Replacements in a three-helix minibinder against the arsenic repressor ArsD

The target is the arsenical resistance operon trans-acting repressor ArsD from Sporomusa, and the chain used here may be only one domain of it. ArsD proteins are known for repressing arsenic resistance genes and for passing arsenic on to an efflux pump. The binder is a 75-residue minibinder. Every structure and every outcome below was computed, and no experiment has checked any of them.

Target sequence: MKNKDCVLIEVYGGTNPNSELDQSGKQAAWEIASYEDLVKELKKSFGNSVAIRYIDTDVKGIQNDKCRQLVEAGKPFPFTVINGEPCIVGGINSKLVRRFLDERAFQMLEKLNAQNK
Starting design: SKEELEEFIKEVKELKKLASKEDKKRIRRLIKLLEKIAKSSEELRERAMEYKEFIYGTILMMVNEHQEELAAANQ

The starting design placed its second and third helices against the target. Most of the surface they covered belonged to target helices, especially the stretch from Ser94 to Asn116 and a shorter one around Glu41 to Phe46, with Val7 and the loop residues Asp5 and Ser49 at one edge. On helix 2 of the binder, Leu30, Leu33, Leu34 and Ile37 lay along the target's Ala105, Phe106, Leu109 and Leu112, while Asp23 and Arg26 formed salt bridges with the target's Arg98 and Asp102. On helix 3, Phe54 sat among Val7, Phe46, Val50, Leu101, Arg104, Ala105 and Met108 of the target. Further along, Thr58, Met61 and Met62 continued the contact, and Glu65 reached the target's Lys95 and Arg98. This design was the first template, meaning the version each new trial was built on and compared with.

Trial 1 made the replacement L30A, in helix 2. The L30A mutation was predicted to compromise affinity for the target. Leu30 had rested against the target's Ala105 and Phe106, and Ala30 kept only Phe106. The binder's Asp23 also lost its salt bridge with the target's Arg98. The likely reason is size, since alanine is too small to cover the same nonpolar surface. The template stayed as it was.

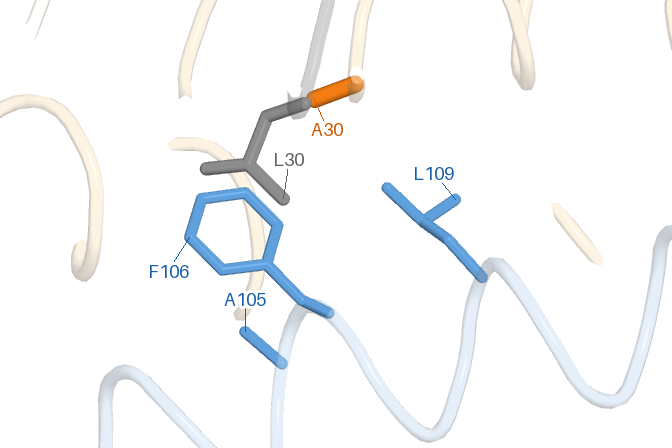
Close-up of L30A, with the old side chain in gray, the new one in orange and the target's Ala105, Phe106 and Leu109 in blue. Dashes in these pictures mark polar contacts in a single prediction; the text counts only contacts that most of the models share.

Trial 2 made the replacement F54Y, in the middle of helix 3. As a variant of the template, F54Y was predicted to be an equally effective binder of the target. Tyr54 kept the contacts of Phe54, added the target's Ser49, and its side chain formed a hydrogen bond to the backbone of Leu101. That bond may have done no more than repay the cost of burying a polar group. The template was unchanged.

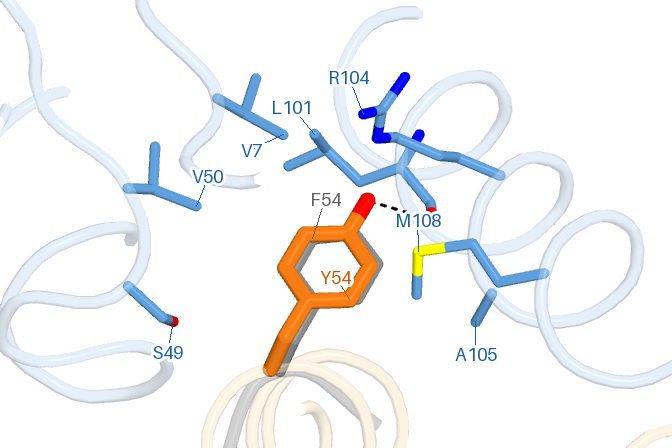
Close-up of F54Y beside the target's Val7, Ser49, Val50, Leu101, Arg104, Ala105 and Met108.

Trial 3 made the replacement F54V at the same position. Computationally, the binder carrying F54V compared very unfavorably with the template. The model did not settle on a placement it could trust, so no new contacts can be read. Valine is much smaller than phenylalanine and has no ring, so it probably could not fill the space among Val7, Leu101 and Ala105 of the target. The template was kept.

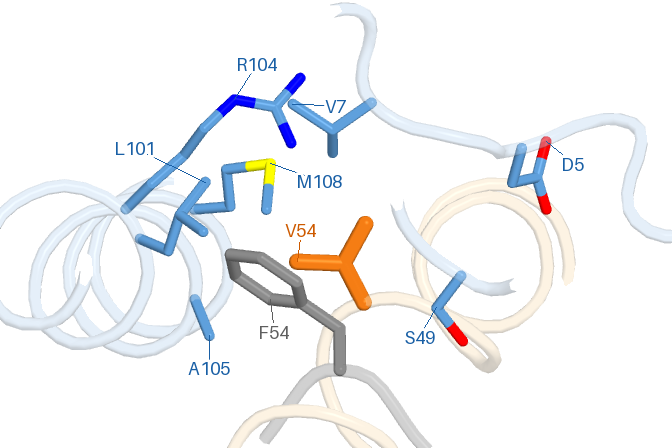
Close-up of F54V beside the target's Asp5, Val7, Ser49, Leu101, Arg104, Ala105 and Met108.

Trial 4 combined T58S and N64E, both in helix 3. With the pair in the sequence, affinity was predicted to be far lower. Thr58 had lain against the target's Phe46, Leu101 and Asp102, whereas Asn64 had only brushed Lys44 and Ser45. The new complex again had no dependable placement, so the contacts cannot explain the drop or divide it between the two replacements. Neither was carried forward.

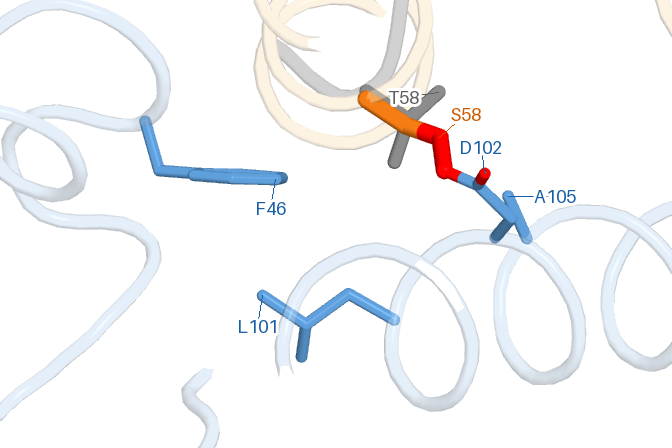
Close-up of T58S beside the target's Phe46, Leu101, Asp102 and Ala105.

Trial 5 combined I37R in helix 2 with R47L and E50D in helix 3. With these three, the association of the binder with the target was predicted to deteriorate sharply. Ile37 had touched the target's Leu112 and Asn113, Arg47 had touched Leu112 and hydrogen-bonded to Gln115, and Glu50 had no steady contact. No reliable placement emerged for the new side chains. A charge at position 37, beside Leu112, is a plausible culprit, but the trial did not isolate it. The template stood.

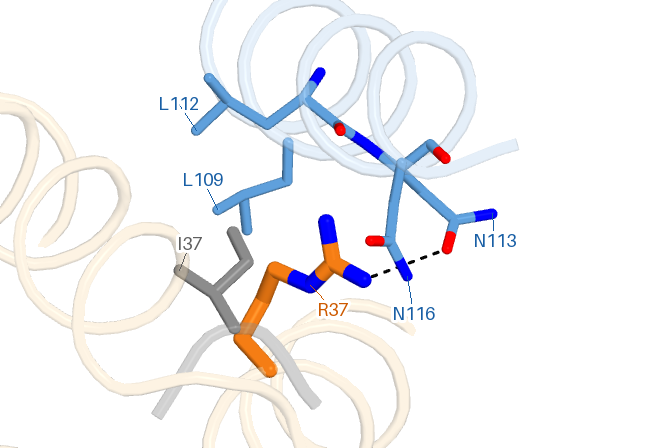
Close-up of I37R beside the target's Leu109, Leu112, Asn113 and Asn116.

Trial 6 made the replacement E53D, in helix 3. Per the model, binding after E53D moved neither up nor down relative to the template. The side chain of Glu53 had formed a hydrogen bond to the backbone of the target's Asn48 and rested on Ser49. The shorter Asp53 lost the bond and only grazed Ser49. The original contact was probably worth little. The template did not change.

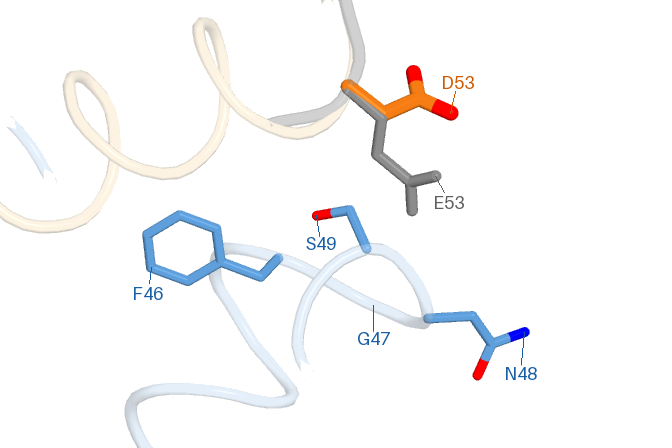
Close-up of E53D beside the target's Phe46, Gly47, Asn48 and Ser49.

Trial 7 combined I37V in helix 2 with E68D in helix 3. The pair was predicted to spare affinity for the target. Val37 met the target's Leu112 and Asn113 more lightly than Ile37 had, and Asp68 came near Glu41, a like charge, where Glu68 had only skimmed Lys44. Valine is still nonpolar, which may be enough at the rim of this contact. The template remained in place.

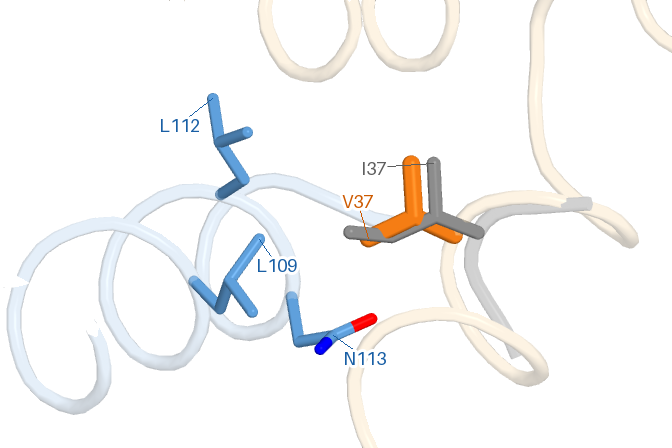
Close-up of I37V beside the target's Leu109, Leu112 and Asn113.

Trial 8 combined L44F and L60Y, both in helix 3. As a variant of the template, this double replacement was predicted to be a weaker binder of the target. Yet Phe44 added the target's Leu112 and Gln115 to the contact with Asn116, and Tyr60 added Lys44 to the contact with Ser45. The contacts therefore do not explain the result, and the two changes cannot be separated. Both were dropped.

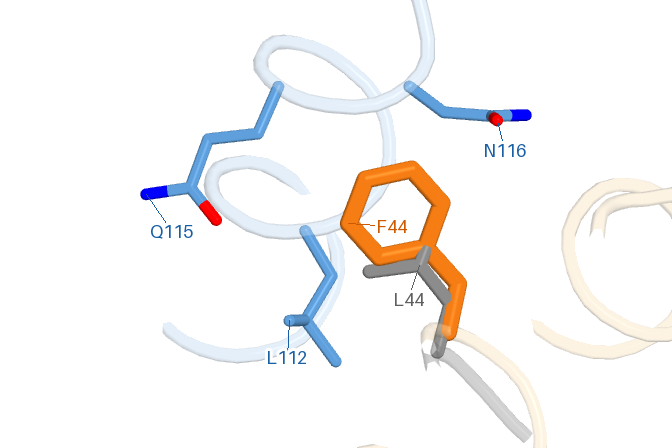
Close-up of L44F beside the target's Leu112, Gln115 and Asn116.

Trial 9 combined E53D and F54L in helix 3. Computationally, the binder carrying both compared unfavorably with the template. Leu54 kept the target's Val7, Phe46 and Ala105 but gave up Val50, Leu101, Arg104 and Met108. Because E53D alone had been neutral on this same template, the loss points to F54L or to the combination. Leucine is nonpolar but lacks the broad ring of phenylalanine, which fits the reduced contact. The template was retained.

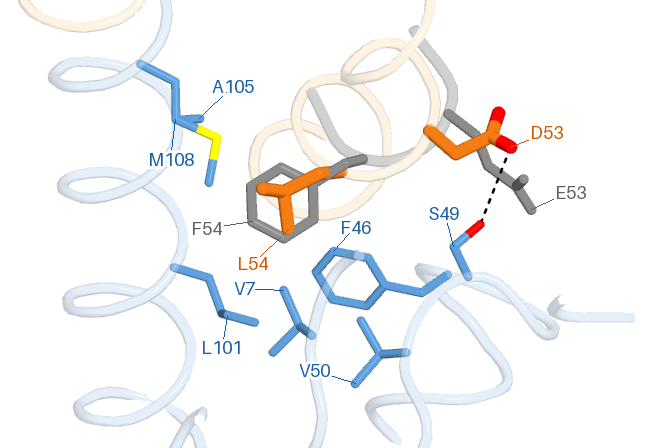
Close-up of F54L and E53D beside the target's Val7, Phe46, Ser49, Val50, Leu101, Ala105 and Met108.

Trial 10 made the replacement L44P, near the start of helix 3. With L44P in the sequence, affinity was predicted to be unchanged. Leu44 had rested on the target's Asn116, and Pro44 made only faint contact with Leu112, while the binder's Ser40 moved onto Asn116. The compensating contact may be part of why little was lost. The template stayed the same.

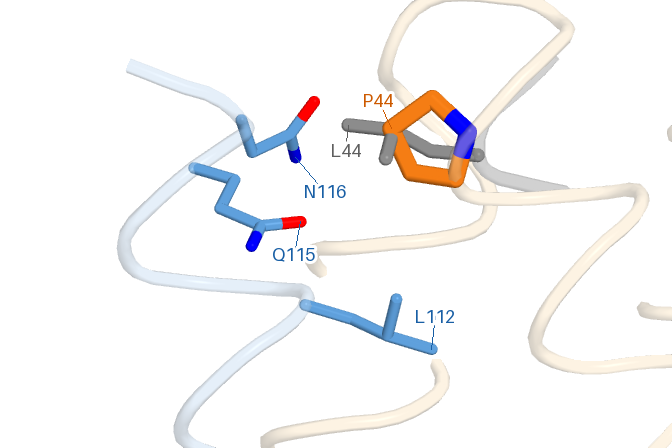
Close-up of L44P beside the target's Leu112, Gln115 and Asn116.

Trial 11 made the replacement E65Q, toward the far end of helix 3. With E65Q, the association of this binder with the target was predicted to improve. Glu65 had formed a salt bridge with the target's Arg98 and lain along Lys95. Gln65 kept Lys95 and hydrogen-bonded to both Glu41 and Arg98. An uncharged amide can pair with either charge, whereas a glutamate would be repelled by Glu41, which probably explains the gain. E65Q was carried forward into the new template.

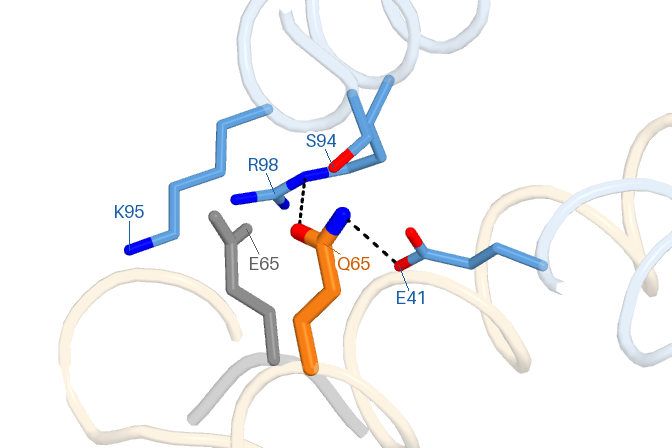
Close-up of E65Q beside the target's Glu41, Ser94, Lys95 and Arg98.

Trial 12 combined R29K and L30Y in helix 2 with A48V in helix 3. Per the model, binding after these replacements moved upward relative to the template. Lys29 kept the contact with the target's Phe106. Tyr30 covered Asp102, Ala105, Phe106 and Leu109, and its side chain hydrogen-bonded to both the side chain and the backbone of Asp102. Val48 reached Leu109, where Ala48 had only skimmed Leu112. Tyr30 gained the most contact, plausibly because it is both large and able to hydrogen-bond, but the three were not tested apart. All three joined the template.

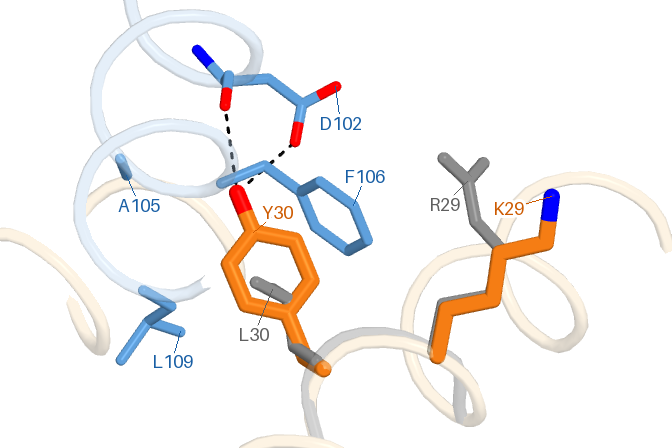
Close-up of L30Y and R29K beside the target's Asp102, Ala105, Phe106 and Leu109.

Trial 13 made the replacement Q65M. The Q65M mutation was predicted to spare affinity for the target. Gln65 had hydrogen-bonded to Glu41, Ser94 and Arg98 of the target. Met65 lost those bonds but lay against Ser94, Lys95 and Arg98. Its long, nonpolar side chain may have made up in contact what it lost in polar pairing. The template kept Gln65.

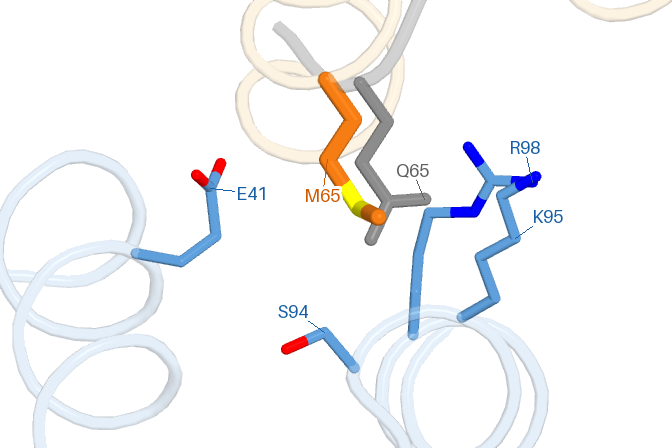
Close-up of Q65M beside the target's Glu41, Ser94, Lys95 and Arg98.

Trial 14 combined Y51V, F54Y and N64Q in helix 3. As a variant of the template, this triple replacement was predicted to be an equally effective binder of the target. Val51 kept the target's Asp5 and Met108 but lost Lys4. Tyr54 again gained a side-chain hydrogen bond to the backbone of Leu101, and Gln64 kept its bond to Ser45 while adding contact with Lys44. Small gains and losses may have canceled. None of the three was adopted.

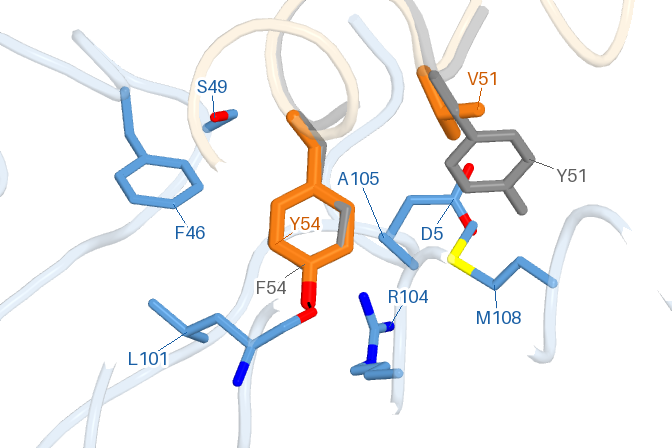
Close-up of F54Y and Y51V beside the target's Asp5, Phe46, Ser49, Leu101, Arg104, Ala105 and Met108.

Trial 15 combined E53S and F54W in helix 3. Computationally, the binder carrying both compared favorably with the template. Ser53 hydrogen-bonded to the target's Ser49, and the backbones of both Ser53 and Trp54 did so to Asp5. Trp54 gave up Phe46 and Val50 but held Val7, Leu101, Arg104 and Ala105, and its side chain bonded to the backbone of Leu101. Tryptophan offers a large aromatic surface plus one polar group, which suits this mixed site, though the share of each replacement is unknown. Both entered the template.

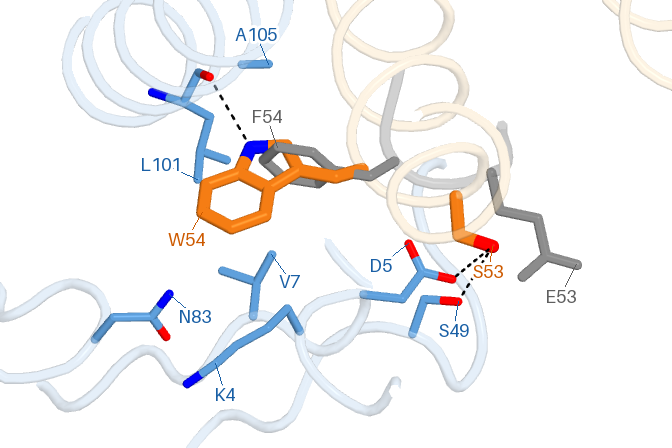
Close-up of F54W and E53S beside the target's Lys4, Asp5, Val7, Ser49, Asn83, Leu101 and Ala105.

Trial 16 combined T58L, L60W and M61Q in helix 3. With these in the sequence, affinity was predicted to be much lower. Leu58 gained the target's Phe46 and Trp60 gained Lys44, but Gln61 kept only Ser45 and Arg98, losing Glu41, Leu42 and Ser94. Trp54 also lost its bond to the backbone of Leu101, and Met62 lost Arg98 and Asp102. The larger side chains may have disturbed their neighbors, but no single replacement can be blamed. The template was left alone.

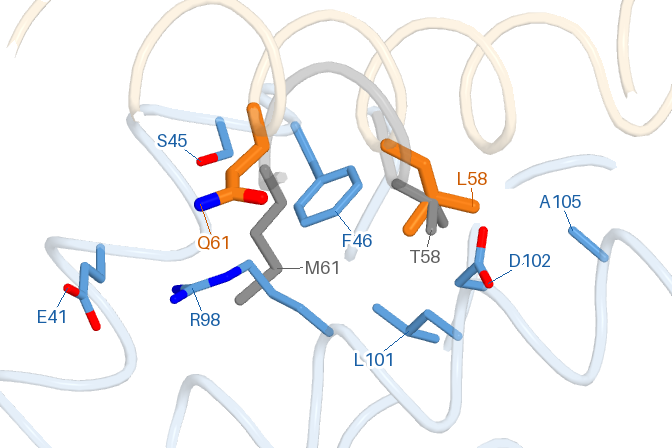
Close-up of M61Q and T58L beside the target's Glu41, Ser45, Phe46, Arg98, Leu101, Asp102 and Ala105.

Trial 17 combined K29R, Y30M and L33R in helix 2. With these three, the association of the binder with the target was predicted to deteriorate sharply. Arg29 still touched Phe106. Met30 lost both hydrogen bonds to Asp102, and Arg33 lost Phe106 while gaining a salt bridge with the target's Glu110. That new bridge evidently did not compensate; the missing Asp102 bonds and a charge among nonpolar residues are both possible causes. The template was not altered.

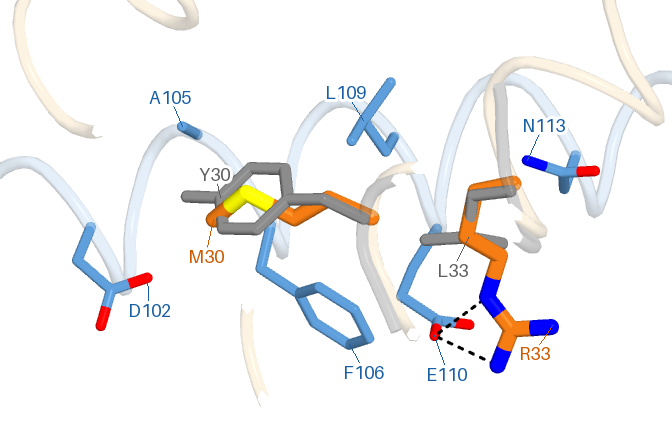
Close-up of L33R and Y30M beside the target's Asp102, Ala105, Phe106, Leu109, Glu110 and Asn113.

Trial 18 made the replacement G57T, in helix 3. Per the model, binding after G57T moved far downward relative to the template. Gly57 had only skimmed the target's Ser45 and Phe46, and Thr57 rested more firmly on Phe46. Meanwhile Ser53 lost its bond to Ser49, Trp54 lost Val7 and Leu60 lost Ser45. Adding a side chain where glycine had none probably crowded the helix away from its neighbors. The template kept Gly57.

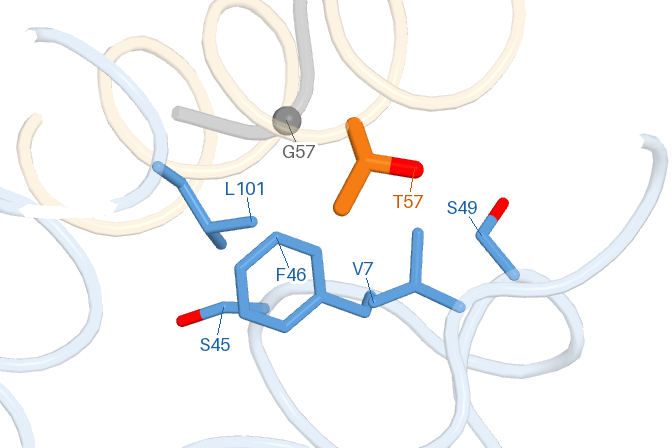
Close-up of G57T beside the target's Val7, Ser45, Phe46, Ser49 and Leu101.

The best design overall was therefore the template left by trial 15. It carries R29K, L30Y, A48V, E53S, F54W and E65Q, and it was predicted to bind far better than the starting design.

Final design: SKEELEEFIKEVKELKKLASKEDKKRIRKYIKLLEKIAKSSEELRERVMEYKSWIYGTILMMVNQHQEELAAANQ

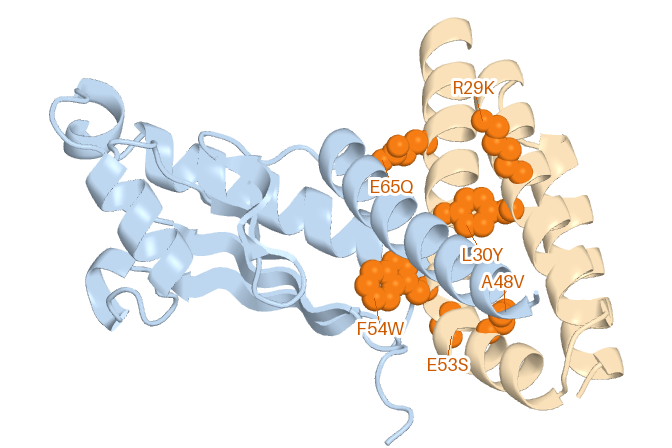
The whole final complex, with the target in pale blue, the binder in pale orange and the side chains that differ from the start shown as orange spheres.

What this target wants, as far as the predictions go, is a large aromatic side chain at binder position 54, facing Val7, Leu101 and Ala105. Valine there was far worse, leucine was worse alongside a change that was neutral by itself, tyrosine matched phenylalanine, and tryptophan came with a gain shared with E53S. Position 30 needs size, since alanine lost ground. Tyrosine, which can also bond to Asp102, is favored, though it was only tested in company. Position 65 does well without a charge: glutamine beat glutamate, and methionine equaled glutamine.

Position 57 is best left as glycine. Leu33 and Met61 are safest kept, because the combinations that put arginine or glutamine there fell sharply, although neither change was tested alone. The same caution covers Thr58, where serine and leucine both appeared in failed combinations. Position 37 tolerated valine in a neutral pair, while arginine belonged to a poor trio, so a nonpolar residue is the sensible choice. The rim is more forgiving, with aspartate at 53 and proline at 44 each costing nothing noticeable. The salt bridges from Asp23 to Arg98 and from Arg26 to Asp102 persist in the final design, but neither residue was varied, so their worth is untested. Overall, the predictions favor broad nonpolar or aromatic cover along Leu101 to Leu109, with polar groups where they can pair with Asp102, Glu41 or the backbone of Leu101. They advise against shrinking the central side chains, and against counting added contacts as proof of a gain.